Researcher: The target is a DUF493 domain-containing protein from Chlorobiales, and the binder is a nanobody.

Target sequence: MKDISFDRLQARLDEEKYPSPFVFKFIAPLERVNDVIKIFNPSPVTTKSSRNGNYISVTAELEMHSSSEIISIYRAASAIDGVILL

Starting nanobody: QVQLVESGGGSVQPGGSLRLSCVVSGYTSSKLLSGWFRQVPGKGLEWVSGITDNGLILYYADSVKGRFTISQDNAKNTVYLQMNSLKPEDTAMYYCAAIIDDEDEDVIPFYWGKGTQVTVSS

The two are predicted to dock like this:
């Protein structure tokens, strides 16, 4: 099980004014990409395939209303097996 | 071309410390993530630690949490792994790795170095 520290991200996000646009970029295994896209529904995402098609980057820009809202999306994505948070 | 060059490996006694360095160069687009894998002899690759380029998200394997610290100096294009309280189980070849977003390609390439050996023994 990997351990992900959001402490620095939380501290940085607490300095921002909300609402604010925020760009999420996650890398998912092909078999998990739909689970990642569902985190952002109904907001549109942009996808980009790896050379072998085994990984998909998912990029989404959303209007966020708090640092806690942003962190909750990172935590939801981190729960999906094999997803890399960028 | 992208190059990842590791250094800082060596031999230490249990409880000792080492600091690994990796210089990441030759990219023209965005470096998104860098970090470390290791390979224990007779076993597969194990992910160890990673850091996003903005330094805001840090990753650690459970086996190294609390003992290893990842950091970076982007002015020097260098990623560091501070390894404290080393155990014989940490003996492995350590590989630097990076995800670099090549905006001219439809892929996100994953790059690795040649590795630096860490040996922990009495």
């Amino acid at each position: 099980m990997k351990d992900i520290s959001f402490d620095r991200l939380q501290a940085r996000l607490d300095e921002e004014k909300y609402p604010s646009p925020f760009v999420f970029k996650f890398i998912a295994p092909l078999e998990r990409v739909n689970d990642v896209i569902k985190i952002f529904n109904p907001s549109p995402v942009t996808t980009k395939s790896s050379r072998n098609g085994n990984y998909i980057s998912v990029t989404a820009e959303l209007e966020m209303h708090s640092s806690s809202e942003i962190i909750s999306i990172y935590r939801a994505a981190s729960a999906i097996d094999g997803v890399i948070l960028l | 071309q992208v190059q990842l060059v590791e250094s800082g490996g060596g031999s230490v006694q249990p409880g000792g410390s080492l600091r690994l360095s990796c210089v990441v160069s030759g990219y023209t687009s965005s470096k998104l993530l860098s970090g470390w894998f290791r390979q224990v002899p007779g076993k597969g690759l194990e992910w160890v630690s990673g850091i996003t380029d903005n330094g805001l998200i840090l990753y650690y394997a459970d086996s190294v949490k609390g003992r290893f610290t990842i950091s970076q100096d982007n002015a020097k294009n260098t990623v560091y792994l501070q390894m404290n309280s080393l155990k014989p189980e940490d003996t492995a070849m350590y590989y630097c790795a990076a995800i670099i977003d090549d905006e001219d390609e439809d892929v996100i390439p994953f790059y690795w170095g040649k590795g630096t050996q860490v040996t922990v023994s009495s």

How does this design sit?

Modeller: Every structure and outcome here is computed rather than measured. Numbering runs sequentially along each chain, without an antibody scheme.

In the binder's CDR2 loop, Leu56 rests against target Arg8, Leu9 and Arg12, Ile57 against target Leu9, Tyr74 and Leu85, Leu58 against target Arg8, and Tyr59 against target Ile4. Binder Leu32 and Thr52 meet target Leu86. In CDR3, Ile99 and Ile108 cover target Ile27, while Asp101 forms salt bridges with target Lys25 and Lys48. Framework Lys65 pairs with target Asp3.

Researcher: Is predicted binding stronger or weaker with Glu105Asp and Val107Ala in the binder?

Modeller: Neither; about equal. In CDR3, Glu105 only grazes target Lys48, and the shorter aspartate has no lasting contact. Alanine still meets target Ser50 and Arg51, as valine does, so little seems to be lost. The starting design remains the parent sequence.

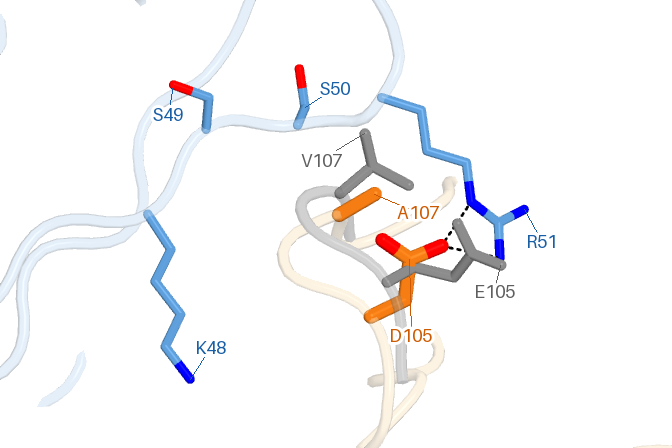
Val107Ala and Glu105Asp, with old side chains in gray, new ones in orange, and target Lys48, Ser49, Ser50 and Arg51 in blue. Here and below, any dashes link polar atoms that lie close in one sampled model; the description keeps to bonds found in a majority of the models.

Researcher: Is binding preserved, improved or reduced following Ile108Trp?

Modeller: Preserved, in the prediction. This CDR3 isoleucine touches target Ile27, Lys48 and Ser57, whereas tryptophan lies against target Ser50 and Ser57. The larger ring appears merely to exchange contacts, and it is not kept.

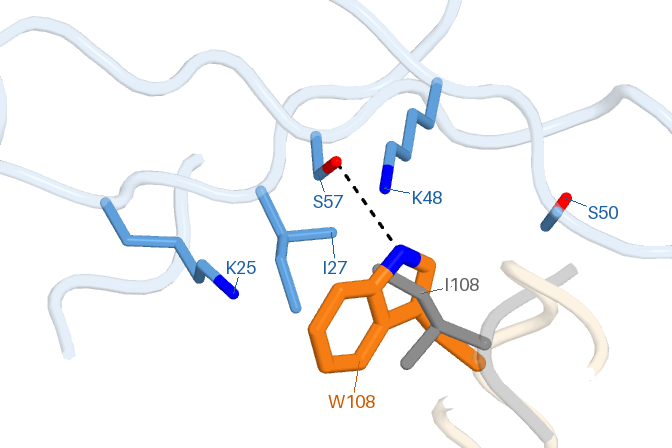
Ile108Trp with target Lys25, Ile27, Lys48, Ser50 and Ser57.

Researcher: True or false: Asp106Gln with Val107Ile would boost affinity.

Modeller: True, predicted affinity goes up. Binder residue 106 only skims the target around Lys48 and Ser49 in either form, while residue 107 shifts from target Ser50 and Arg51 to Ser57. The longer hydrophobic side chain may fit better, or removing a charge from this acidic loop may help. Their effects cannot be separated, and both mutations enter the parent sequence.

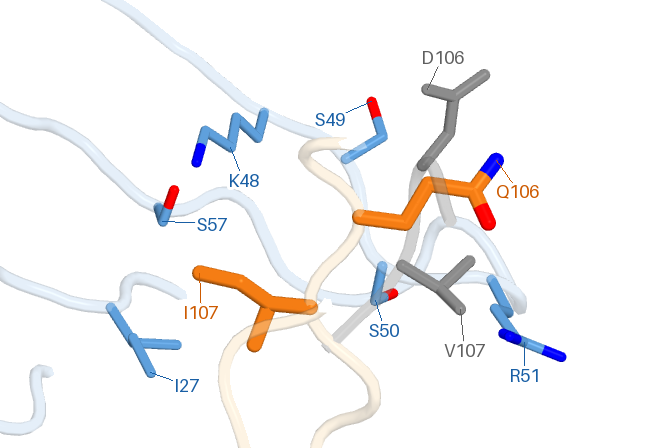
Val107Ile and Asp106Gln with target Ile27, Lys48 to Arg51, and Ser57.

Researcher: Should the variant with Leu56Asp and Leu58Ile be considered a downgrade from that parent sequence?

Modeller: Yes, a large predicted downgrade. Both CDR2 leucines lean on the target helix carrying Arg8, and the variant has no reliable placement. Aspartate might seem suited to the arginines there, but it probably cannot replace leucine's packing against their aliphatic stems and target Leu9. Either mutation could be responsible, and neither is kept.

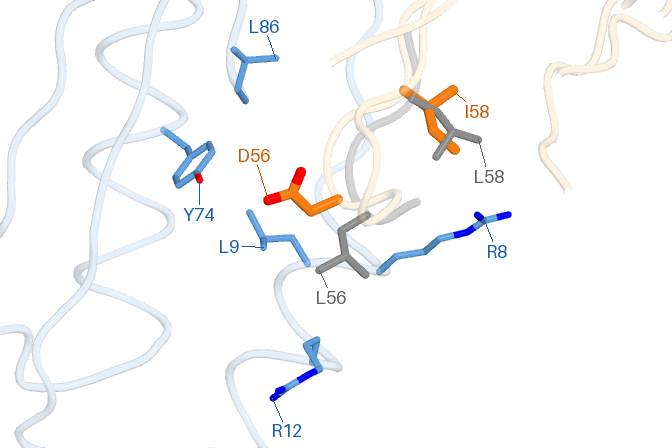
Leu56Asp and Leu58Ile laid onto the parent's pose, with target Arg8, Leu9 and Arg12.

Researcher: Stronger or weaker for Leu58Ala alone?

Modeller: Much weaker, by prediction. Leucine lies along target Arg8, and alanine's methyl group is probably too short to do the same. The variant's position is uncertain, so its contacts cannot be described. Leucine stays.

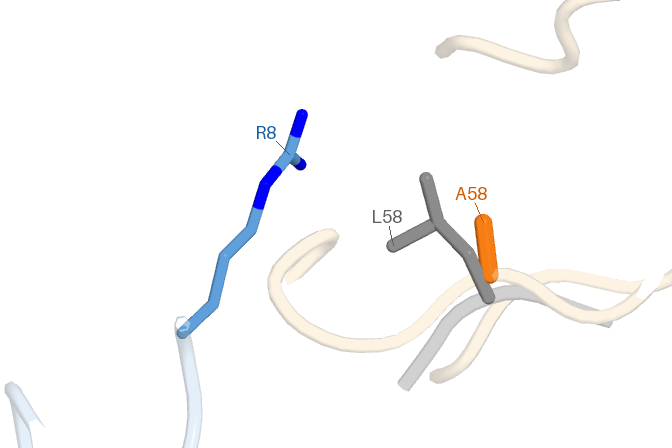
Leu58Ala laid onto the parent's pose beside target Arg8.

Researcher: Do Gly55Asp and Tyr59Met preserve, improve or reduce binding?

Modeller: They reduce predicted binding. In the parent's CDR2, Gly55 makes a backbone hydrogen bond to target Arg8, while Tyr59 touches target Ile4 and hydrogen-bonds to the backbone of target Leu85. No dependable arrangement emerges for the variant. Methionine lacks tyrosine's hydroxyl and aspartate restricts the backbone more than glycine, so either could hurt. Both are discarded.

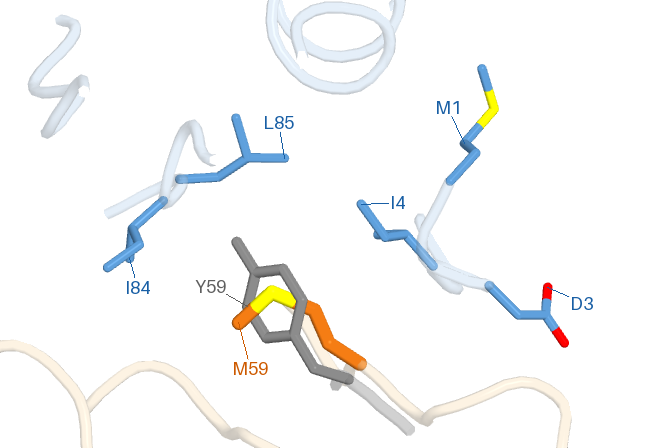
Tyr59Met with target Asp3, Ile4, Ile84 and Leu85.

Researcher: True or false: Leu56Val would raise affinity.

Modeller: False; computed affinity falls sharply. Leucine spans target Arg8, Leu9 and Arg12, while the valine variant cannot be placed with confidence. Valine is also hydrophobic, but it is shorter and branches nearer the backbone, which suggests that reach and shape matter here. The parent sequence is unchanged.

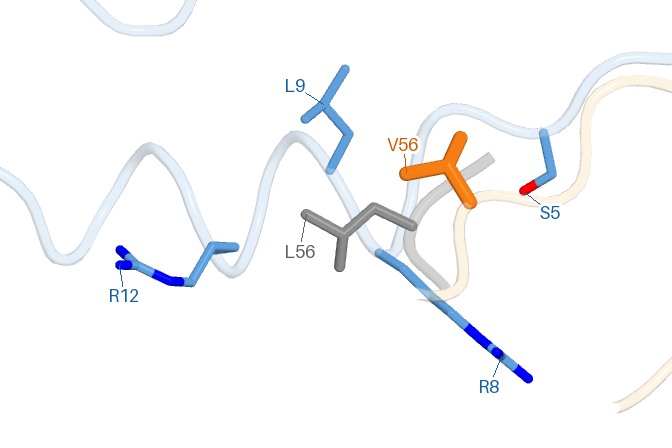
Leu56Val laid onto the parent's pose, with target Ser5, Arg8, Leu9 and Arg12.

Researcher: Would Leu56Ala with Tyr59Ile count as a downgrade?

Modeller: Yes, a severe one is predicted. Alanine removes most of the side chain facing the target helix, and isoleucine has no hydroxyl to offer the backbone of target Leu85. Both are plausible causes, though there is no trustworthy structure to show the new contacts. Neither is retained.

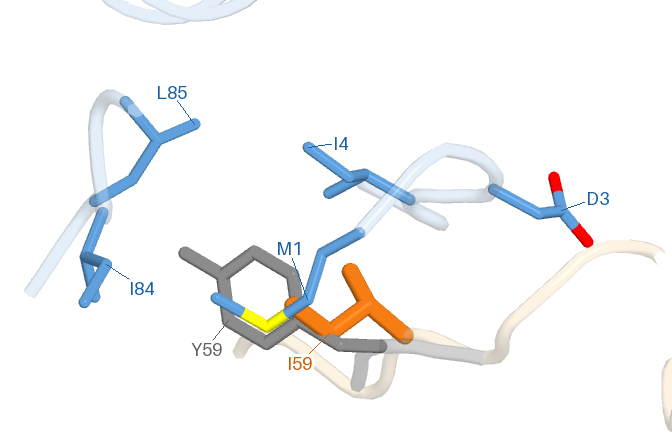
Tyr59Ile laid onto the parent's pose, with target Asp3, Ile4, Ile84 and Leu85.

Researcher: Which word fits binding with Leu58Met and Tyr59Met, stronger or weaker?

Modeller: Weaker, by a wide predicted margin. The original residues rest on target Arg8 and Ile4 respectively, and how the variant sits is unresolved. Flexible methionines may reproduce a branched leucine or a flat tyrosine poorly, despite being hydrophobic. This pair is dropped.

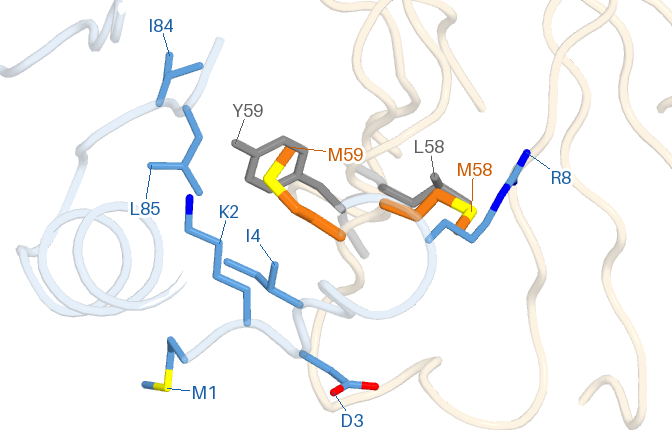
Tyr59Met and Leu58Met with target Ile4, Arg8, Ile84 and Leu85.

Researcher: After Asp101Asn and Pro109His, is binding preserved, improved or reduced?

Modeller: Reduced, as modelled. In CDR3, Asp101 bridges to target Lys25 and Lys48, but neutral asparagine only brushes Lys25. Pro109 sits against target Tyr55, whereas histidine just reaches target Arg51. Binder Asp102 also loses a salt bridge to that arginine, although binder Ile108 gains contact with target Ile27. Lost charge pairing is a likely cause, but losing proline may contribute. The parent sequence stands.

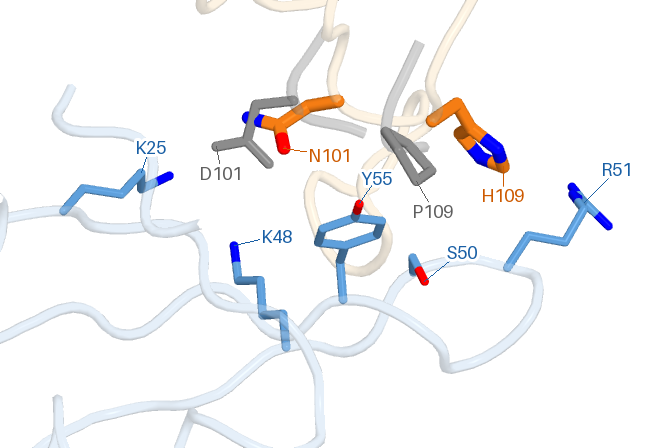
Asp101Asn and Pro109His with target Lys25, Lys48, Arg51 and Tyr55.

Researcher: True or false: Leu33Phe would increase affinity.

Modeller: True, expected affinity rises. This CDR1 leucine scarcely reaches target Ile84 and Leu86, while phenylalanine settles against both. Binder Phe110 also comes into contact with target Ile84. The larger ring probably fills space beside this hydrophobic patch, and Phe33 joins the parent sequence.

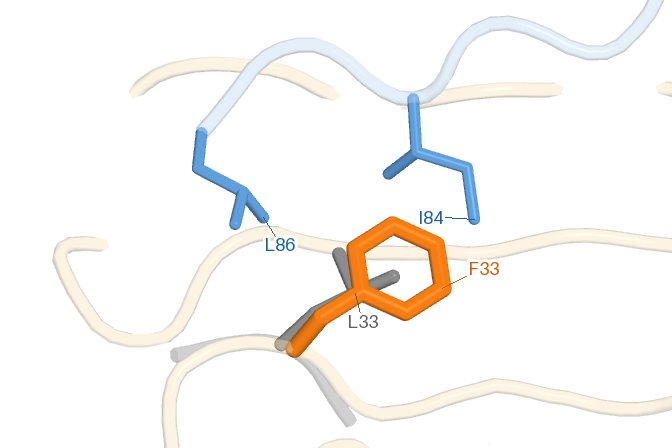
Leu33Phe with target Ile84 and Leu86.

Researcher: Is Asp53Gly a downgrade from the updated parent sequence?

Modeller: No, essentially a lateral move in the prediction. Neither residue at this CDR2 position holds a steady target contact, which may explain the tolerance. Elsewhere, binder Asp62 meets target Met1 and leaves the like charge of target Asp3, while binder Ile57 and Ile108 lose touch with target Leu85 and Arg51 respectively. The mutation is not adopted.

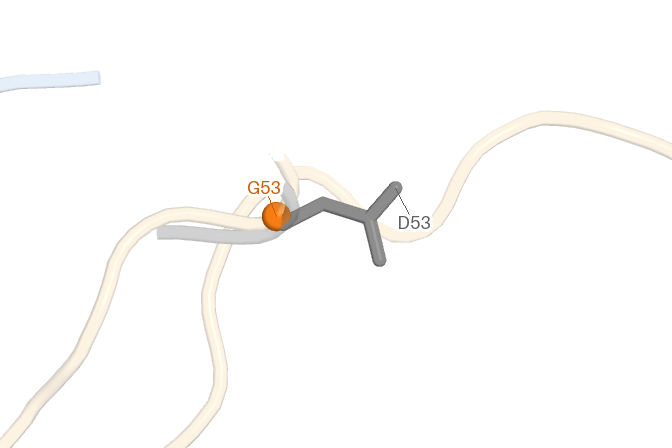
Asp53Gly, with no target residue close enough to be drawn.

Researcher: Does Phe33Ala with Gln106Gly make binding stronger or weaker?

Modeller: Far weaker, as computed. Alanine removes the ring covering target Ile84 and Leu86, while glycine replaces a glutamine that only skims target Ser49 to Arg51. The variant finds no convincing position. The missing ring is the more obvious suspect, but glycine could also loosen CDR3. Neither is carried forward.

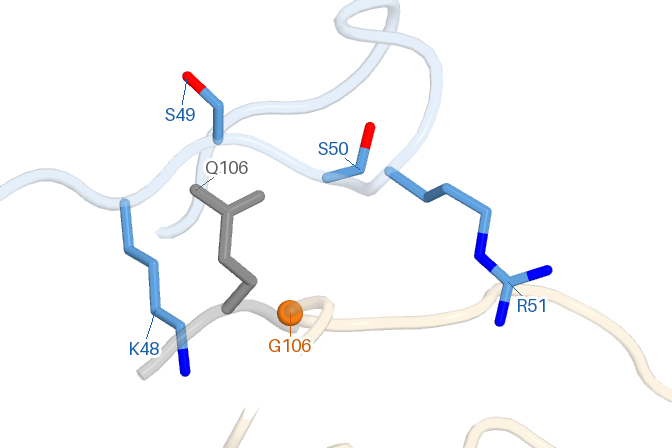
Gln106Gly with target Lys48, Ser49, Ser50 and Arg51.

Researcher: Is binding preserved, improved or reduced with Leu56Asp and Gln106Gly?

Modeller: Greatly reduced, according to the prediction. Leucine's packing against target Arg8, Leu9 and Arg12 and glutamine's light contacts give way to an uncertain complex. That fits a need for leucine at binder position 56, though glycine's share is unknown. The parent sequence keeps both residues.

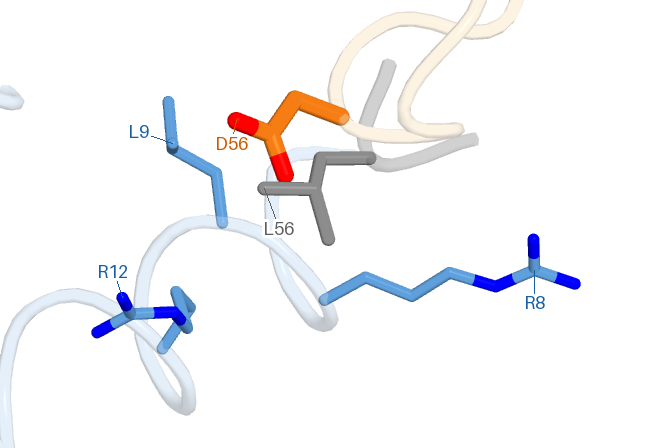
Leu56Asp laid onto the parent's pose, with target Arg8, Leu9 and Arg12.

Researcher: True or false: Phe33Ala with Leu56Asp would boost affinity.

Modeller: False; predicted affinity drops steeply. These mutations remove hydrophobic side chains from both the target's Ile84 and Leu86 patch and its Arg8 helix. With no reliable placement, the loss cannot be divided between them, and both are set aside.

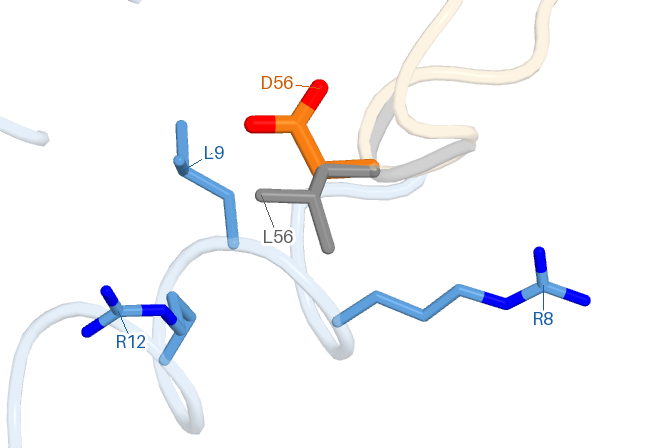
Leu56Asp from this variant, overlaid on the parent's pose near target Arg8, Leu9 and Arg12.

Researcher: Should Lys31Leu with Pro109Ala be considered a downgrade?

Modeller: No, a large predicted upgrade. CDR1 residue 31 has no steady target contact before or after, and Ala109 gives up proline's contacts with target Ser50 and Tyr55, so their own contacts do not explain it. Elsewhere, binder Leu32 meets target Lys25, binder Asp101 regains its salt bridge to that lysine, and binder Glu105 pairs with target Arg51. Binder Ile108 and Phe110 let go of target Arg51 and Ile84 respectively. The loops may be settling differently, but neither mutation can be credited alone. Both are kept.

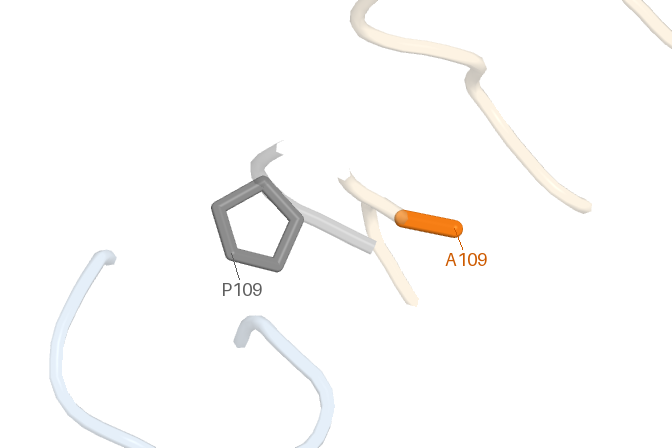
Pro109Ala with the old binder laid onto the new pose, and no target residue close enough to be drawn.

Researcher: Which design is best overall?

Modeller: The one carrying Lys31Leu, Leu33Phe, Asp106Gln, Val107Ile and Pro109Ala. It is predicted to bind far better than the start, with a confidently modelled interface.

Final nanobody: QVQLVESGGGSVQPGGSLRLSCVVSGYTSSLLFSGWFRQVPGKGLEWVSGITDNGLILYYADSVKGRFTISQDNAKNTVYLQMNSLKPEDTAMYYCAAIIDDEDEQIIAFYWGKGTQVTVSS

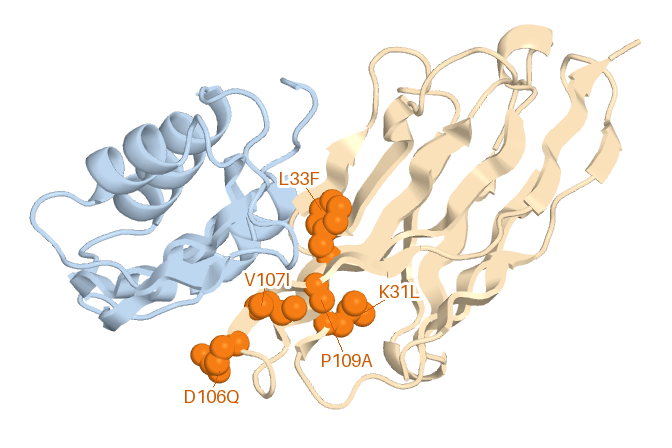
The final complex, with the target pale blue, the binder pale orange, and side chains that differ from the start as orange spheres.

Researcher: What does this target want from a binder?

Modeller: The predictions favor closely fitted hydrophobic side chains: leucines at binder positions 56 and 58 against the target's Arg8 helix, and phenylalanine at 33 against target Ile84 and Leu86. Single mutations support each of these. They also favor keeping binder Gly55 and Tyr59 for their hydrogen bonds, and Asp101 for target Lys25 and Lys48, though that evidence comes from paired mutations.

CDR3 allows more variation at positions 105 to 108. In the best design, binder Glu105 and Ile107 meet target Arg51, while binder Ile108 and Phe110 cover target Ser50 and Tyr55. Binder Gln106 with Ile107, and Leu31 with Ala109, are favored as pairs.

The changes to avoid, on these predictions, are shortening either CDR2 leucine, putting a negative charge at binder position 56, removing the ring at 33 or 59, and neutralizing 101. Even a conservative replacement such as valine for Leu56 carries a large predicted cost.